A minibinder for a Chromatiaceae type III secretion system chaperone

This site on a type III secretion system chaperone from Chromatiaceae asks a small protein to satisfy several kinds of chemistry at once. A strand edge offers backbone hydrogen bonds, hydrophobic side chains lie beside it, and charged groups nearby are costly to bury without partners.

Target sequence: MTFDELTQSLSGRFGLSELAANQDGMIRLAFAGDVDVDIEPEAELDALHIYSALGPQTDDPDVLTRLLAANLFGKDTGGAVIALDDFLKQILLVRTFALSTLDVDAFLAALEEFVNHAELWRNRLTSGDLTSYPTREPATDLRPELMIRG

Starting binder, 64 residues: MEVKEVKPPGEGGYSLKLYKEVYEIIKEIYPMTEEEYKRLMEEYKDSENARAVIEAAYEESLKQ

The starting binder pairs its N-terminal segment with the target strand from R28 to A32, then sets its first helix against target E40, E42 and H49. Every structure here is modelled, and every effect on binding comes from computation, not experiment.

1. The first step changes K to L at position 7 and A to R at position 56. Binder K7 lies across target R28 and A30 and forms a salt bridge with D36, while A56 grazes target F87 and L88. With both edits, the predicted verdict is improved binding, and this becomes the current lead. L7 gives up the salt bridge but keeps the backbone hydrogen bond to R28 and adds contact with target L29; R56 finds no steady partner. A nonpolar side chain may sit better beside R28 than another positive charge, though neither edit is tested alone.

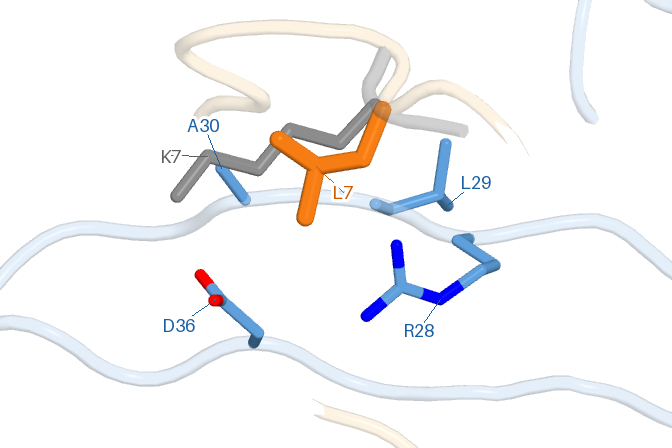
K to L at position 7, with the old side chain gray, the new one orange, and target R28, L29, A30 and D36 blue. Dashes in these pictures mark polar contacts in a single prediction; the text counts only contacts that most of the models share.

2. Next come V to L at position 3, which rests on target F14, L29 and F31, and A to S at position 57, which has no steady contact. The complex is predicted to hold about as tightly as the current lead, so neither edit is kept. Leucine also reaches target L16, and serine brushes F87. The hydrophobic patch seems to accept either aliphatic side chain.

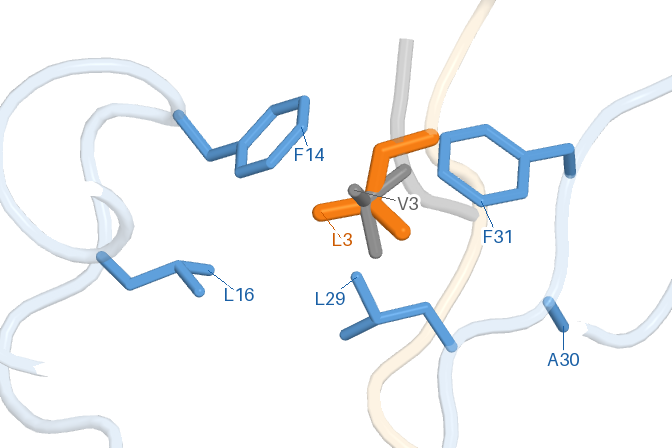
V to L at position 3, with target F14, L16, L29 and F31.

3. This step pairs K to A at position 4 with P to L at position 8. Binder K4 packs against target F31 and A32 and hydrogen-bonds to the A30 backbone, while the backbone of P8 bonds to target R28. Predicted binding deteriorates. The variant cannot be placed with confidence, so lost packing and a looser backbone are only possible explanations.

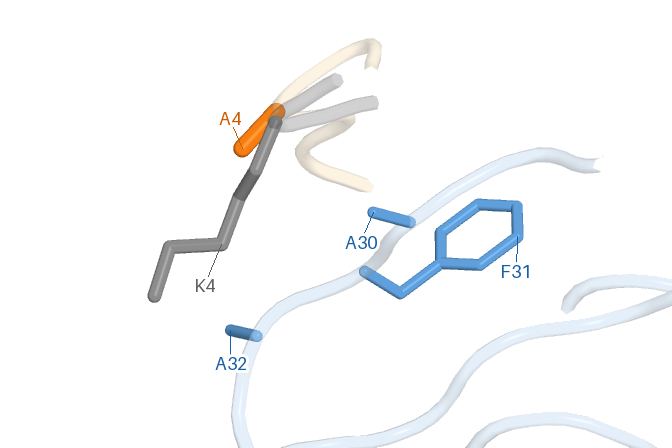
K to A at position 4, with target A30, F31 and A32.

4. The edits are P to V at position 9, which lies against target N22 and Q23, and K to V at position 20, which forms a salt bridge with target E42. Carrying both, the binder is expected to bind worse than the current lead. No reliable pose emerges. Valine supplies neither proline's constraint nor lysine's charge, and either loss could matter.

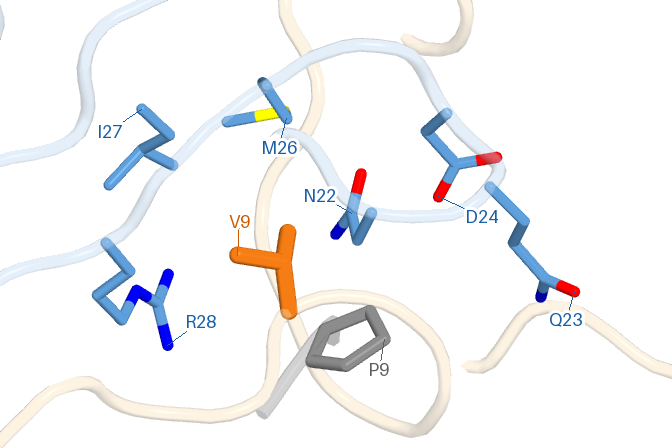
P to V at position 9, with the target stretch from N22 to R28.

5. Here the edits are L to Y at position 7, lying over target R28, L29, A30 and D36, and Y to G at position 30, which has no steady target contact. Against the current lead, the variant loses on predicted affinity, and its placement is uncertain. Tyrosine may be too bulky on the strand, or glycine may weaken the binder's own fold.

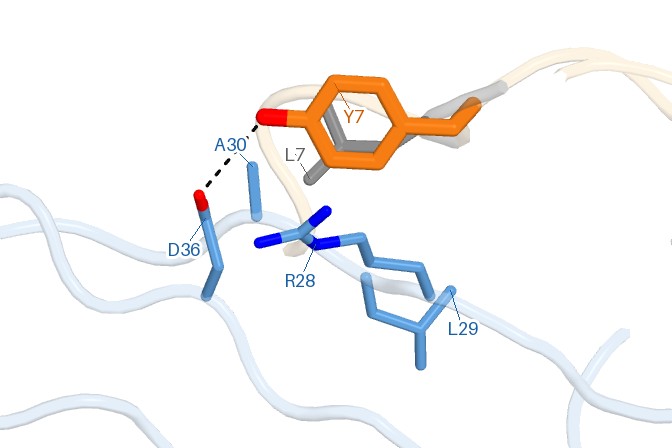
L to Y at position 7, with target R28, L29, A30 and D36.

6. This step makes S to A at position 15, in glancing contact with target M26, E40 and Y51, and I to V at position 26, away from the interface. For modelled binding the pair is neutral, and it is set aside. Alanine keeps the same light contacts, although binder Y14 loses its backbone hydrogen bond to target Y51. The serine hydroxyl appears dispensable.

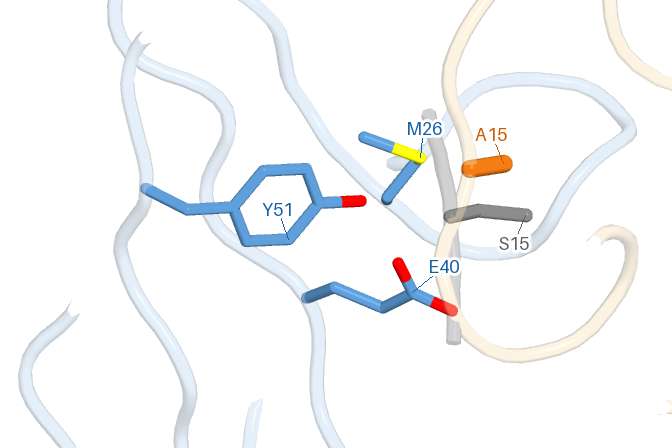
S to A at position 15, with target M26, E40 and Y51.

7. The edit is N to S at position 49, a third-helix residue with no steady hold on the target. The computed verdict is essentially no change, and the current lead stands. Serine just reaches target L88, and a small polar group probably has little to offer a leucine.

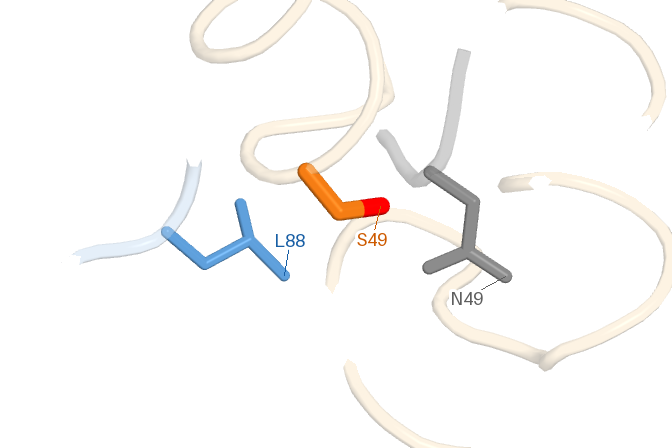
N to S at position 49 near target L88, with the old binder laid onto the new pose.

8. Next is G to Y at position 13, where the binder loop skims target R28 and D38. This complex is predicted to be about as tight as the current lead, and the edit is not kept. The ring packs against R28, so there is room for it, but the contact may only repay the cost of restricting a glycine.

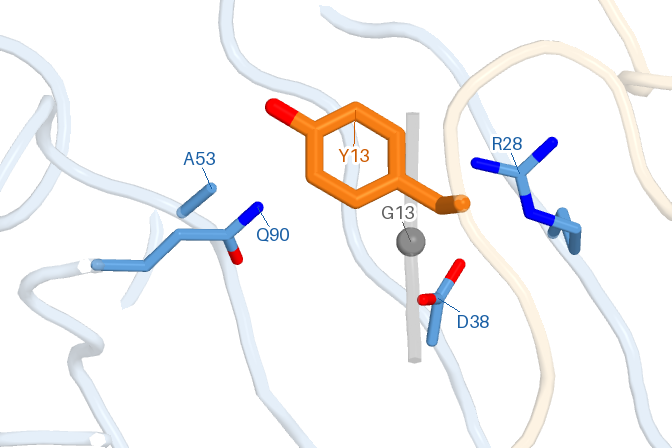
G to Y at position 13, with target R28, D38, A53 and Q90.

9. This step tries N to M at position 49, again replacing an asparagine without a steady partner. Predicted binding improves, and the variant becomes the current lead. Methionine only grazes target L88; elsewhere, binder K17 gains contact with target E42 and binder Y14 loses its hydrogen bond to Y51. These contacts do not clearly explain the gain. Compared with asparagine or serine, methionine may better suit the nonpolar F87 and L88 loop, or better support the binder's helix.

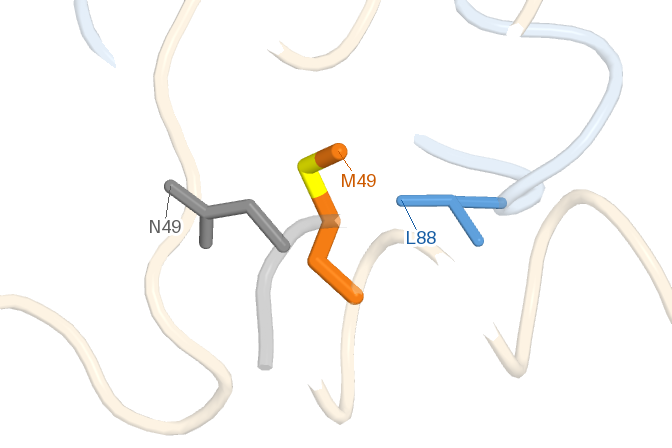
N to M at position 49 near target L88, with the old binder laid onto the new pose.

10. The edits are E to S at position 2, which brushes target A30 and F31, and G to H at position 13, now just touching target D24. With them, the binder is expected to bind worse than the current lead. Histidine packs on target M26 and R28, and serine meets target E145. The added contacts do not account for the decline, and since tyrosine was tolerated at 13, bulk alone is an unlikely cause.

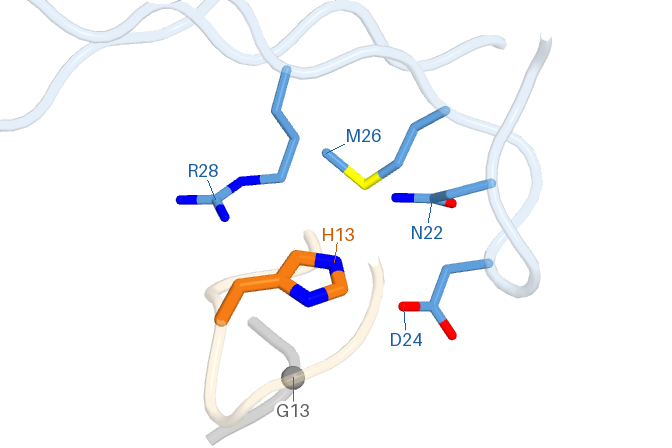
G to H at position 13, with target N22, D24, M26 and R28 and the old binder laid onto the new pose.

11. This step combines E to D at position 5, whose backbone pairs with target A30, and R to Y at position 56, which now rests on target F87 close to the like charge of K89. The variant loses to the current lead on computed affinity. Both the backbone bond and the F87 contact survive, but binder K17 and V53 lose contact with target E42 and L88, respectively. Aspartate's poor strand propensity could contribute, as could a shift of the helices.

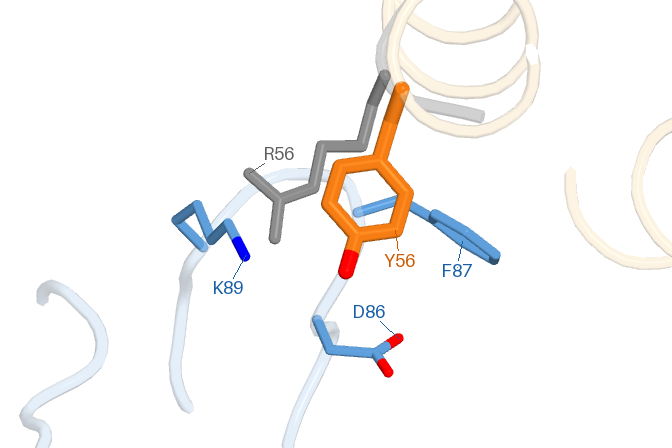
R to Y at position 56, with target D86, F87 and K89.

12. The edit is Y to R at position 14, where the tyrosine packs against target Y51 and L88 and hydrogen-bonds to D85. As far as predicted binding goes, it is detrimental. Arginine makes a hydrogen bond to target Q90 but keeps none of those contacts. The spot probably favors a ring with a polar tip over a flexible, charged chain.

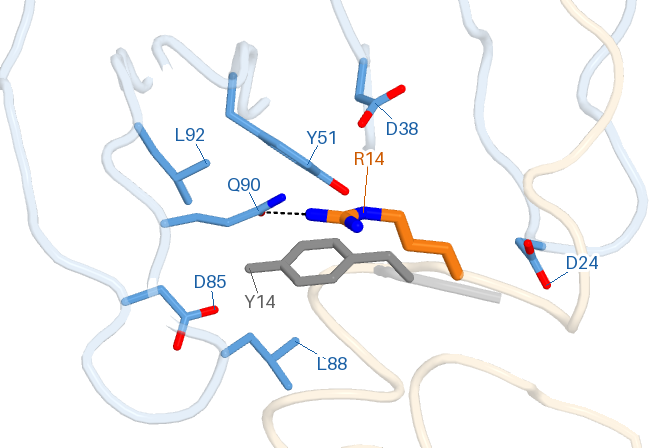
Y to R at position 14, with target Y51, D85, L88 and Q90 among the surrounding residues.

13. Now Y to K at position 14, the same tyrosine against target Y51, D85 and L88, accompanies S to T at position 15, which skims target M26, E40 and Y51. The predicted verdict is impaired binding. Lysine lies on F87 and L88, and threonine hydrogen-bonds to D85, while binder Y19 loses its own bond to that aspartate. Loss of the ring is again a plausible cause, although threonine may share the responsibility.

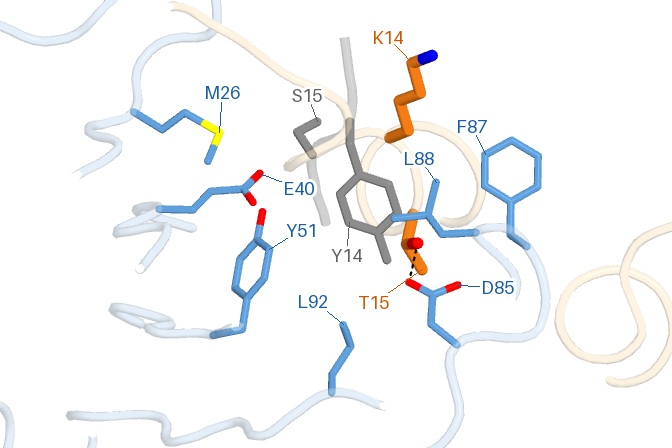
Y to K at position 14 and S to T at position 15, with target E40, Y51, D85, F87 and L88.

14. The edits are G to R at position 10, barely in reach of target R28, and R to E at position 56, on target F87 near K89. The complex is predicted to be tighter, and this variant becomes the current lead. R10 forms a salt bridge with target D38 and packs on R28 and L88, despite the like charge of R28. E56 has no steady contact but removes a positive charge from beside K89. Either electrostatic change, or both, could explain the gain.

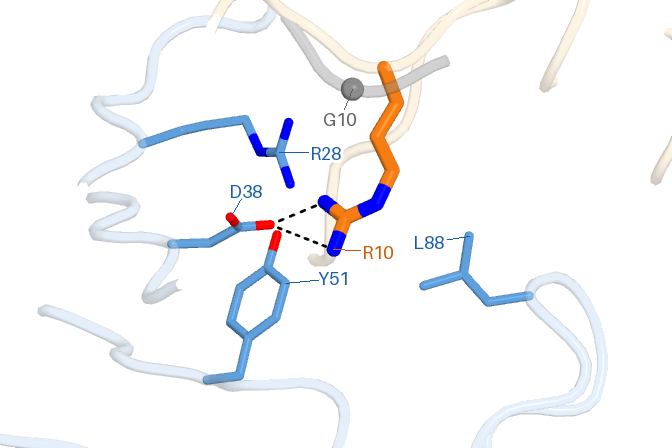
G to R at position 10, with target R28, D38, Y51 and L88.

15. This step makes V to A at position 6, nestled against target L16 and L19, and K to E at position 20, the partner of target E42. Predicted binding deteriorates sharply, and no trustworthy pose is found. Alanine would cover less of the leucines, and glutamate would put an acid opposite an acid. Both are plausible penalties, but they cannot be separated.

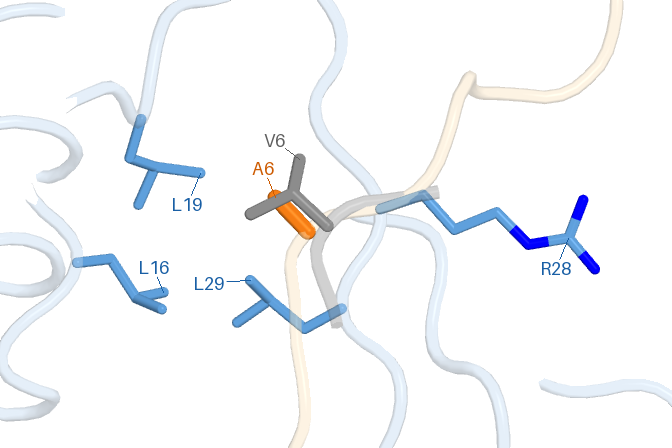
V to A at position 6, with target L16, L19, R28 and L29.

16. Next are Y to M at position 14 and L to Y at position 16. Binder Y14 now contacts target D24, Y51, D85, F87 and L88, while binder L16 packs on target H49 and Y51. Carrying both edits, the binder is expected to bind far worse than the current lead. Methionine touches only L88 and L92, with no hydrogen bonds. Y16 keeps the backbone bonds to target E40 and Y51, and the H49 contact, but no longer packs on Y51. Losing both side-chain contacts with Y51 may explain the size of the drop.

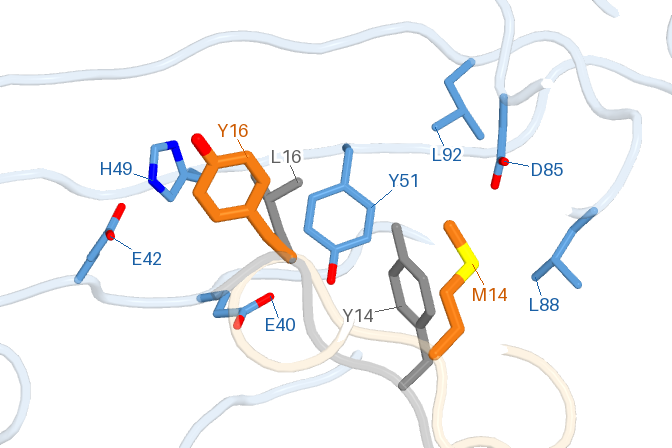
Y to M at position 14 and L to Y at position 16, with target H49, Y51, D85, L88 and L92.

17. The edit is P to S at position 8, whose backbone hydrogen-bonds to target R28. Against the current lead, the variant loses on predicted affinity. Serine keeps that bond, so the contacts offer no explanation. Proline probably helps by holding the loop in shape, which would also fit the earlier result with leucine here.

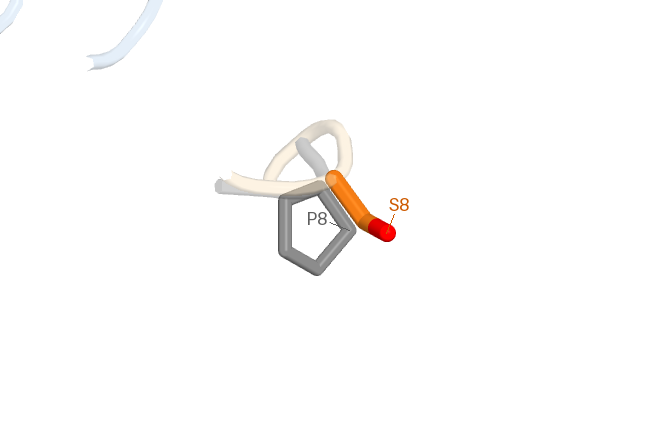
P to S at position 8, with no target residue close enough to be drawn.

18. This step makes L to I at position 7, where leucine covers target R28, A30 and D36. For modelled binding, the edit is detrimental. Isoleucine retains the backbone bond to R28 but loses the packing, and binder P8 loses its own bond to R28. Branching next to the backbone probably keeps the side chain from lying across the strand as leucine does.

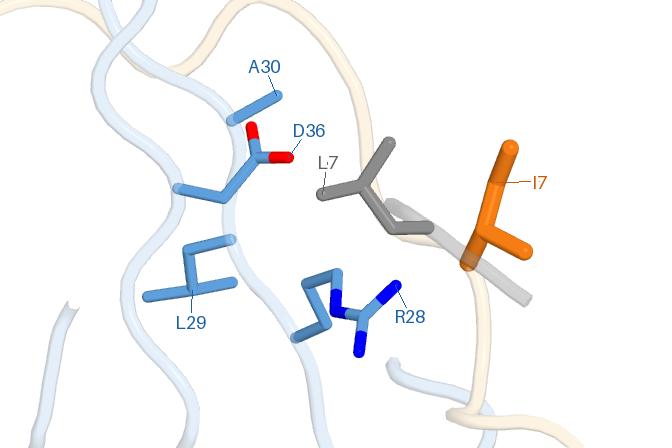
L to I at position 7, with target R28, L29, A30 and D36.

The best design overall comes from step 14 and is predicted to bind far better than the start, with a confidently modelled interface. It carries K to L at position 7, G to R at position 10, N to M at position 49 and A to E at position 56, the last by way of arginine.

Final binder: MEVKEVLPPREGGYSLKLYKEVYEIIKEIYPMTEEEYKRLMEEYKDSEMARAVIEEAYEESLKQ

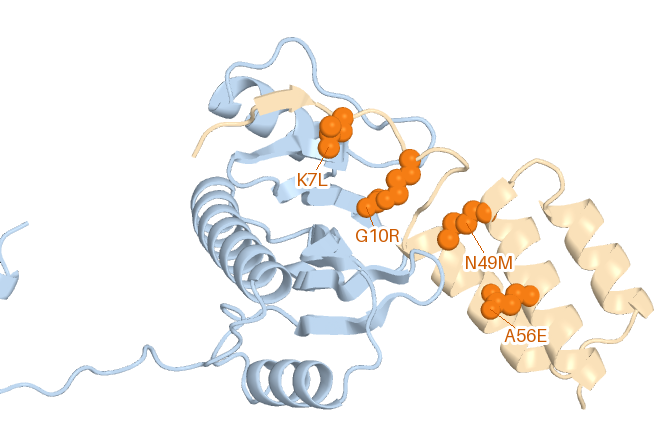
The final complex, with the target pale blue, the binder pale orange and the side chains that differ from the start as orange spheres.

The predictions favor a binder that pairs its backbone with target R28 and A30 and covers the adjacent hydrophobic patch with M1, V6 and valine or leucine at position 3. Single edits give the clearest preferences: leucine over isoleucine at 7, proline over serine at 8, tyrosine over arginine at 14, and methionine over asparagine or serine at 49. In the final model, that methionine joins binder Y19, A52 and V53 around target F87.

Paired edits suggest, less firmly, arginine at 10 for target D38, leucine at 16 for target H49 and Y51, and lysine at 20 for target E42. The predictions argue against giving up the ring at 14 or loosening the loop at 8, and more tentatively against shrinking V6 or facing target E42 with an acid. Extra contact alone, as at positions 3 and 13, brings no predicted gain.